The target is a GPW/gp25 family protein from Enterobacterales.

Target sequence: MSSSYSGMNWDTGVSRSDVEHLRQSVRDILTTPQGSRVMRREYGSLLSSLIDQPQTPALKLQVQAACYVALLKWEPRLTLTSLSMESRYDGQLLVDITGTYTDANTPLSLTISVS

Starting minibinder sequence: NSPEEREAEKERLERALRRNELSLAMLKMYKRQLQAYAPSAGIREIIRLADEEIVVVRAKIAEIKRQLRKF

This is the structural model for those sequences.
Amino acid sequence: MSSSYSGMNWDTGVSRSDVEHLRQSVRDILTTPQGSRVMRREYGSLLSSLIDQPQTPALKLQVQAACYVALLKWEPRLTLTSLSMESRYDGQLLVDITGTYTDANTPLSLTISVS
Amino acid sequence: NSPEEREAEKERLERALRRNELSLAMLKMYKRQLQAYAPSAGIREIIRLADEEIVVVRAKIAEIKRQLRKF
Repeated sequence: MSSSYSGMNWDTGVSRSDVEHLRQSVRDILTTPQGSRVMRREYGSLLSSLIDQPQTPALKLQVQAACYVALLKWEPRLTLTSLSMESRYDGQLLVDITGTYTDANTPLSLTISVS
Repeated sequence: NSPEEREAEKERLERALRRNELSLAMLKMYKRQLQAYAPSAGIREIIRLADEEIVVVRAKIAEIKRQLRKF
């Protein structure tokens, strides 16, 4: 996936390329199983151990909490406003993330497929 | 340091304090909500990670408050 640039937010100095790099970092954190990197065993999230379970309200809460904790630890450029888990009718699981680019107060909306 | 630079630094620290206080509240809320469900290995591990982050965030809040005393 290549980064593309089609505009600039001059008010904040946050470019579309900056947002795309943040999106990729978020995707990496959420989809990297914690413990799977030899040199950074704490990096990642617990999502891989959760997403093969029945989709109950308890699981949705676990997914949301696991994502929040991982992103808070590993992505300081993101200030989270909301997190939700959604199921597509094809069975795919999505995590919808809303927040801001920290200090720039630039709104962000990300959707990450985790299954 | 100019007066403008000092005020900007104070405002930056105040924003960081509010962010960390929100993070602490959110971690505590998720922990409380998870504790309302039957215990499981998955829930216990998420709570353990949340507790680790609570320690870190509390330390950040204390440090920010210490720096704000300069102002």

All structures and effects on binding described here are a model's predictions, presumably reasonable guesses but not measurements.

The first design makes the substitution Q33K in helix 1 of the binder, and its predicted affinity improves. Gln33 rests against target Leu61, and Lys33 does the same. Lysine's longer run of methylene groups may suit a leucine neighbor, but the unchanged contact does not really explain the gain. The Q33K design becomes the parent, the sequence on which further substitutions are made.

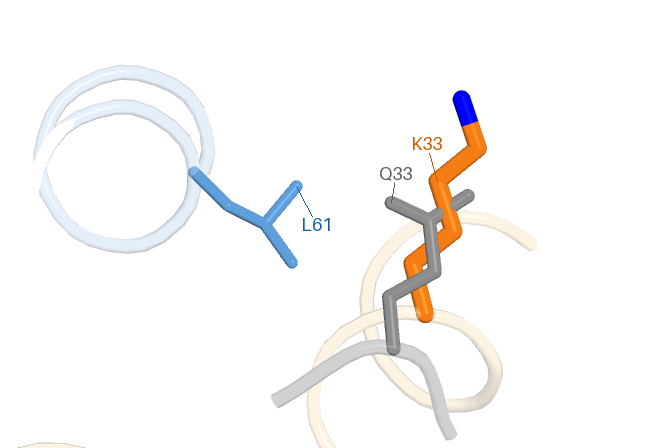
Q33K beside target Leu61, with the old side chain in gray, the new one in orange and the target in blue. Throughout, dashed lines are the polar contacts of just the one model drawn; only those that persist from model to model count as bonds in the text.

If L27K goes ahead, the parent is expected to be the better binder by far. Leu27, in binder helix 1, lies against target Tyr68 and Leu72, whereas the lysine variant cannot be placed on the target with confidence. The likely problem is the cost of taking a charged group out of water and pressing it onto a hydrophobic patch.

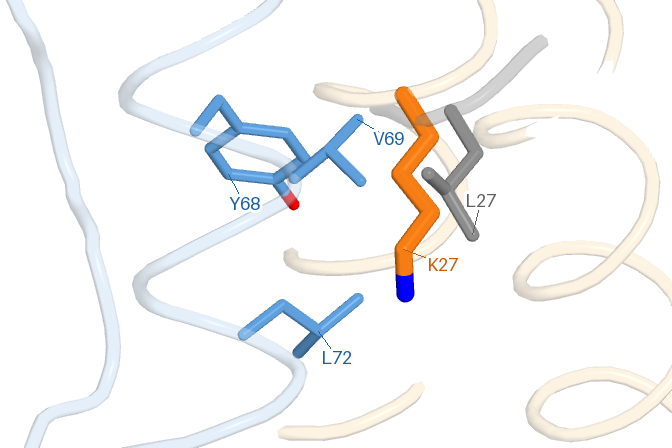
L27K with target Tyr68, Val69 and Leu72.

For binding to the target, R19Y is predicted to be strongly detrimental. Arg19, in binder helix 1, touches target Thr79 and Thr102 and forms a salt bridge with Asp103. Tyrosine keeps the Thr79 contact and hydrogen bonds to the backbone of target Leu78, but gives up Thr102 and Asp103. The new bond appears to be a poor exchange for the charge pair and the lost packing.

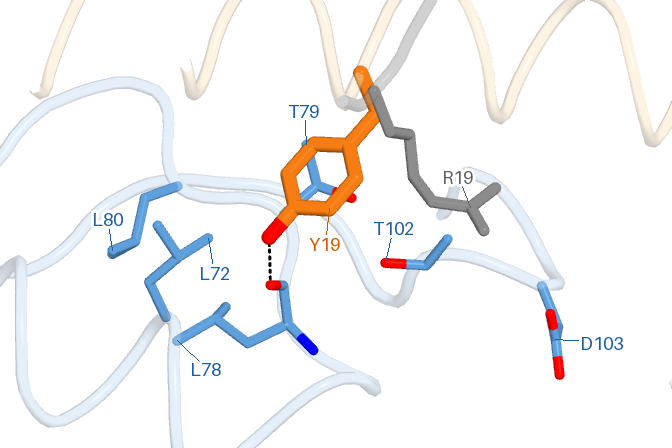
R19Y with target Leu78, Thr79, Thr102 and Asp103.

For the M26I+I46M design, the computed affinity declines sharply. Binder position 26 still meets target Tyr68. In helix 2, Met46 keeps isoleucine's contacts with target Ala65 and Ala66 but trades Gln62 for Val69. Elsewhere, binder Tyr37 gains target Pro57, and binder Glu45 loses target Leu46. These changes suggest that the binder sits a little differently, although neither substitution can be blamed alone.

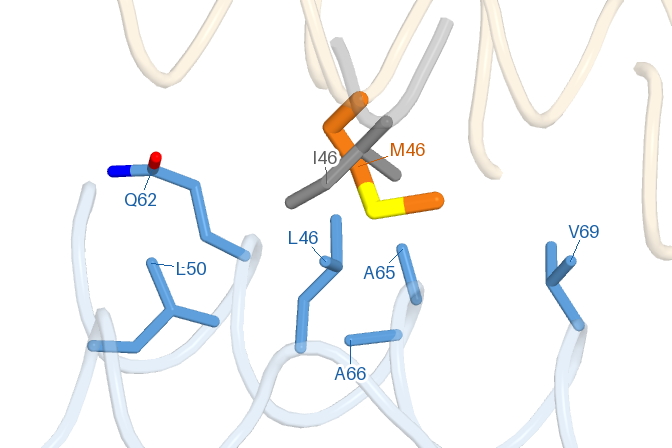
I46M with target Gln62, Ala65, Ala66 and Val69.

If E4Y+Y30V is introduced, the parent is predicted to remain much the better binder. Binder Glu4 has no lasting contact with the target, while Tyr30 in helix 1 spreads across target Leu61, Gln64, Ala65 and Tyr68. The variant yields no reliable bound arrangement. Valine is probably too short to cover that stretch of helix, though a contribution from E4Y cannot be excluded.

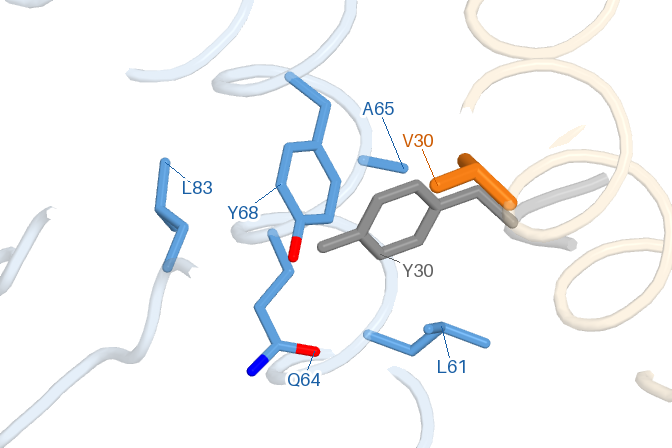
Y30V with target Leu61, Gln64, Ala65 and Tyr68.

For modelled binding, P3Y+E4P is neutral. Both positions lie at the start of binder helix 1, and neither engages the target consistently before or after the change. Proline is generally easier to accommodate in the first turn of a helix than in its middle, which may account for the tolerance. The parent is kept.

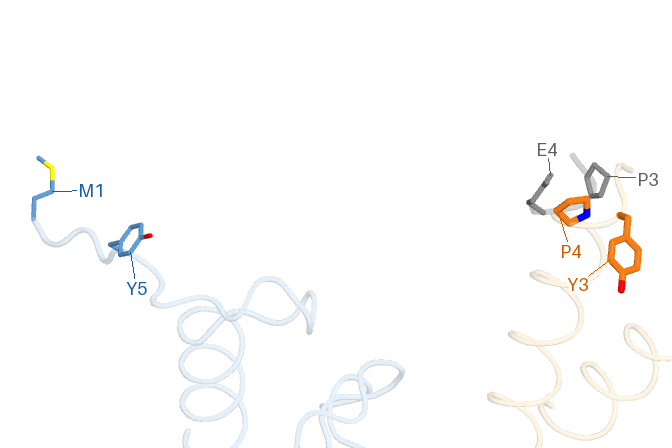
P3Y+E4P with target Met1 and Tyr5.

For the K33I+Y37F design, predicted affinity falls steeply. In the parent, Lys33 and the loop residue Tyr37 both lean on target Leu61, and Tyr37 also reaches target Ala58. With the substitutions, the binder's placement becomes uncertain. Both remove a polar tip, and isoleucine adds a branch close to the helix backbone, but the contacts do not reveal which change matters.

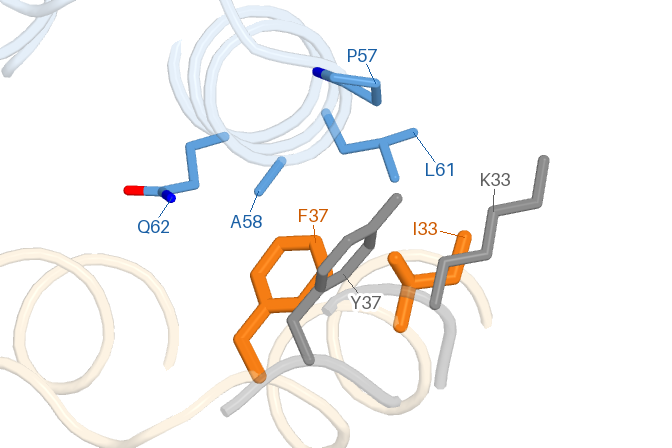
K33I+Y37F with target Pro57, Ala58, Leu61 and Gln62.

If E4H+L27F is adopted, the design is expected to bind far less well than the parent. No dependable complex emerges. Binder Glu4 has no regular target partner and has already tolerated proline, so suspicion falls on the loss of Leu27. Phenylalanine is also hydrophobic, but its rigid ring may not fit where leucine meets target Tyr68 and Leu72.

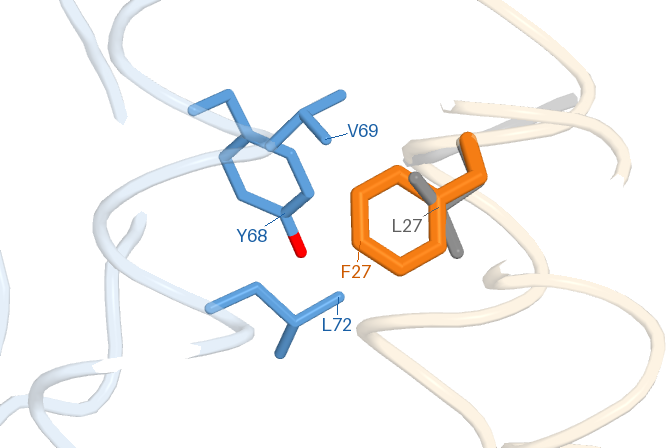
L27F laid onto the parent's pose, with target Tyr68, Val69 and Leu72.

For binding to the target, S23R+G42N is predicted to be beneficial. In binder helix 1, Arg23 retains serine's contact with target Leu72 and adds a hydrogen bond to Thr79. In helix 2, Gly42 only grazes target Gln62, whereas Asn42 hydrogen bonds to target Ser49 and rests on Leu50. Binder Glu53 also picks up target Leu72. Longer polar side chains seem to reach partners that the small ones cannot, but the credit cannot be divided between them. Both join Q33K in the new parent.

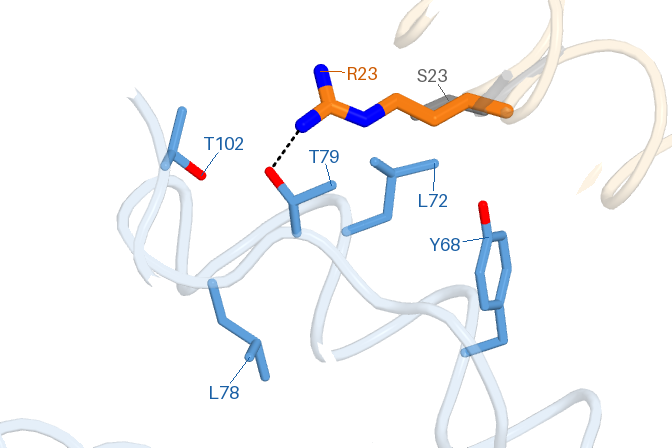
S23R with target Tyr68, Leu72 and Thr79.

For the L34F+E53D design, the modelled affinity drops a long way. Leu34 in binder helix 1 sits against target Leu61 and Gln62, and Glu53 in helix 2 against target Leu72 and Lys73. The variant has no convincing binding mode. Phenylalanine could crowd its site, while aspartate is shorter than glutamate and less favorable in a helix, so either might contribute.

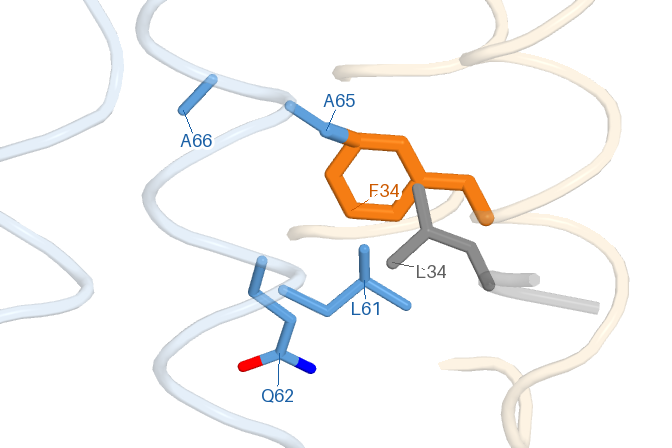
L34F with target Leu61, Gln62, Ala65 and Ala66.

If R15K+E53S goes ahead, the design is predicted to roughly match the parent. Binder Arg15, in helix 1, only brushes target Asn105, and lysine loses that touch. Ser53 gives up target Lys73 and scarcely reaches Leu72. Glutamate's packing here therefore looks dispensable, which points toward L34F in the previous design without clearing aspartate. Neither substitution is carried forward.

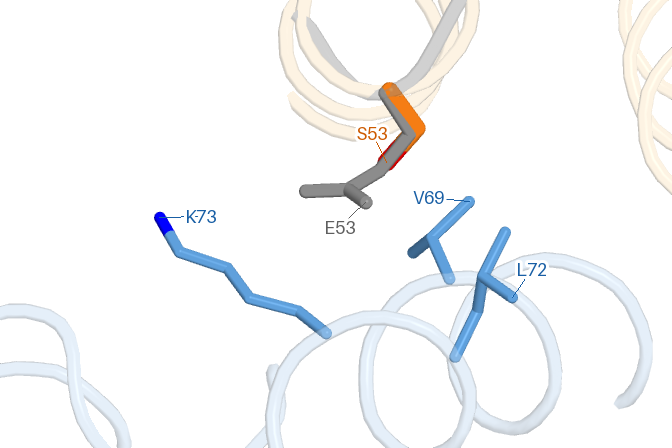
E53S with target Val69, Leu72 and Lys73.

For computed binding, E11R+A38P is neutral. Binder position 11 in helix 1 and position 38 in the loop make no persistent target contact in either form. A charge reversal and a stiffer loop residue are presumably tolerated because they leave the binding surface alone. The parent stays.

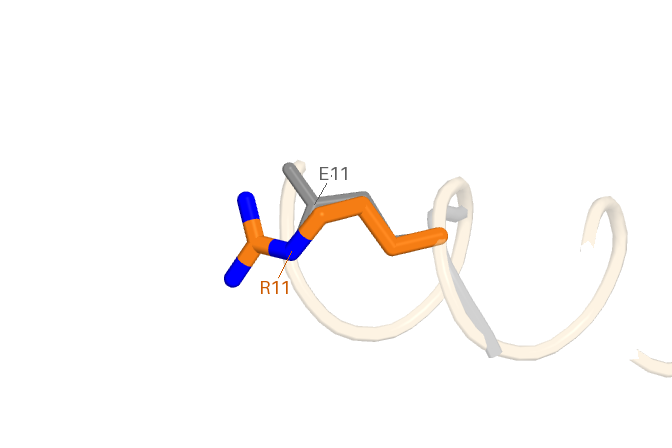
E11R, with no target residue near enough to be drawn.

For the E52V design, predicted affinity holds steady. Glu52 in binder helix 2 makes only glancing contact with target Lys73, and valine has no stable partner. The neighboring binder Glu53 now forms a salt bridge with that lysine, possibly making up for any small loss. The substitution is not retained.

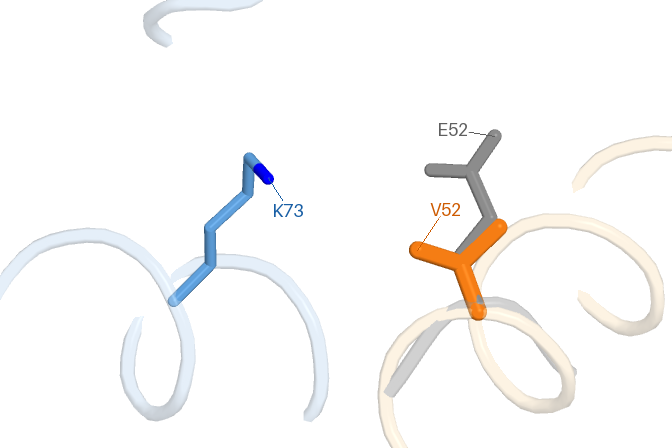
E52V with target Lys73.

If R23H is made, the design is expected to bind about as well as the parent. Binder His23 still lies against target Leu72 and hydrogen bonds to Tyr68 in place of Thr79, while binder Glu53 loses its contact with Leu72. The site apparently accepts different polar side chains with different partners. The parent keeps Arg23.

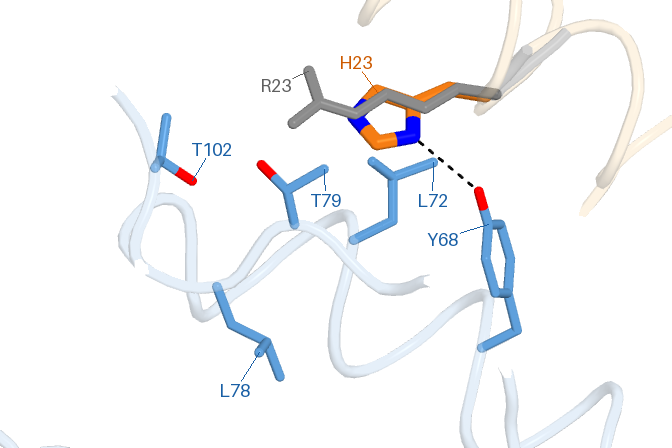
R23H with target Tyr68, Leu72 and Thr79.

For binding to the target, K33W+I46W is predicted to be highly detrimental. In the parent, Lys33 touches target Leu61, and Ile46 fits against target Gln62, Ala65 and Ala66. The variant finds no trustworthy position on the target. Alanines let another helix approach closely, which may leave too little room for tryptophan at binder position 46, but the effect of K33W cannot be separated out.

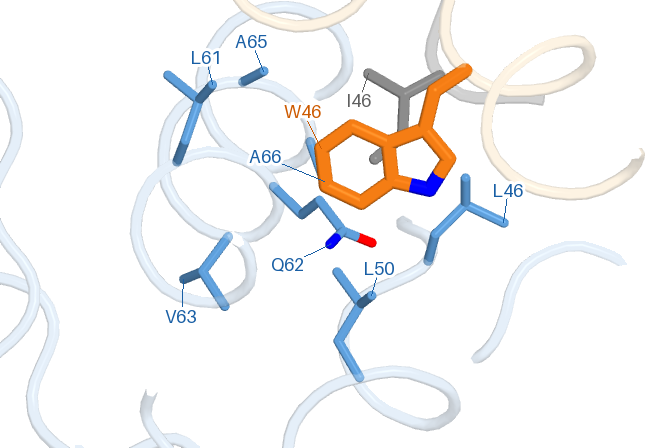
I46W laid onto the parent's pose, with target Gln62, Ala65 and Ala66.

For the R23L design, the computed affinity declines greatly. Binder Leu23 preserves the contact with target Leu72 but cannot hydrogen bond to Thr79. Serine, arginine and histidine are all accommodated at this position, which suggests that it needs a polar group, even with a leucine as its neighbor on the target.

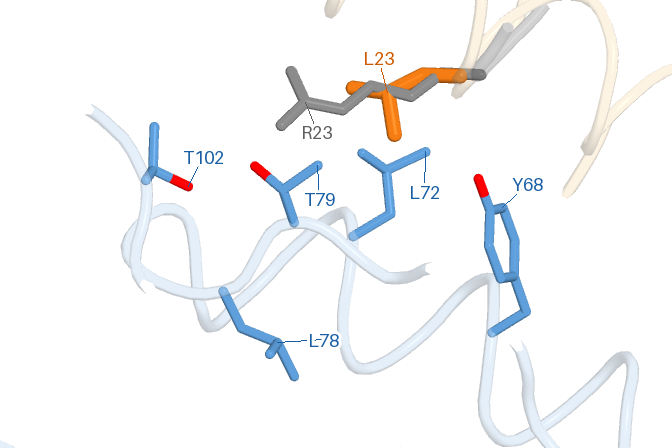
R23L with target Tyr68, Leu72 and Thr79.

If M26E goes ahead, predicted binding stays level with the parent's. Glu26 in binder helix 1 lies against target Tyr68 as methionine does, plausibly through its methylene groups. Binder Arg23 loses its hydrogen bond to target Thr79 without an evident penalty, so polarity at position 23 may matter more than that particular bond. Met26 is retained.

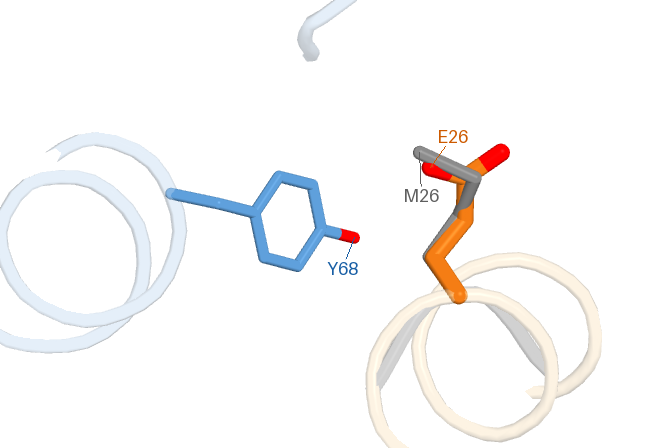
M26E with target Tyr68.

The best design overall is Q33K+S23R+G42N. It is predicted to bind far better than the starting minibinder, and its interface is modelled with confidence.

Final sequence: NSPEEREAEKERLERALRRNELRLAMLKMYKRKLQAYAPSANIREIIRLADEEIVVVRAKIAEIKRQLRKF

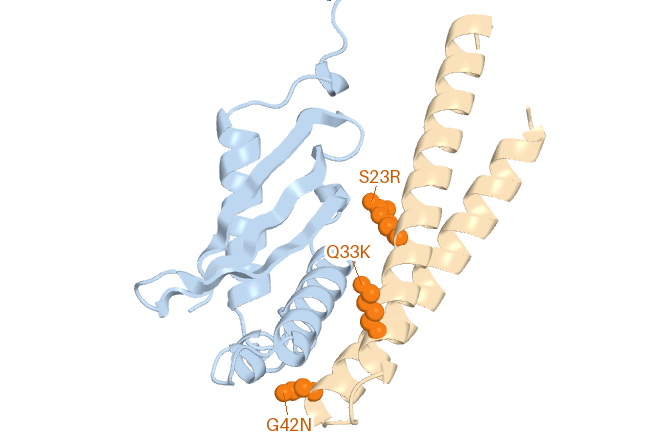
The final complex, with the target in pale blue, the binder in pale orange and the side chains that differ from the start as orange spheres.

The predictions favor a binder that covers the target's helical face from Leu61 to Leu72 with closely fitted side chains. On the binder, that means a medium-sized aliphatic residue, Leu27, against target Tyr68 and Leu72, and a broad aromatic one, Tyr30, across target Leu61 to Tyr68. Binder Leu34, Tyr37 and Ile46 extend this surface, with Ile43 meeting target Gln62, and Glu45 and Leu49 meeting target Leu46. The evidence is most direct for Leu27, since binder positions 30, 34, 37 and 46 change only in paired substitutions, and 43, 45 and 49 are untested.

Around this core, the predictions favor polar binder residues: Arg19 to pair with target Asp103, arginine or histidine at 23, lysine at 33 and, as introduced together with Arg23, Asn42 beside target Ser49. Binder positions 3, 4, 11, 15, 38 and 52 show room for change, as do 26 for glutamate and 53 for serine. The changes to avoid are lysine at 27, tyrosine at 19 and leucine at 23, and probably also a small residue at 30 or bulky aromatic rings at 27, 34 and 46.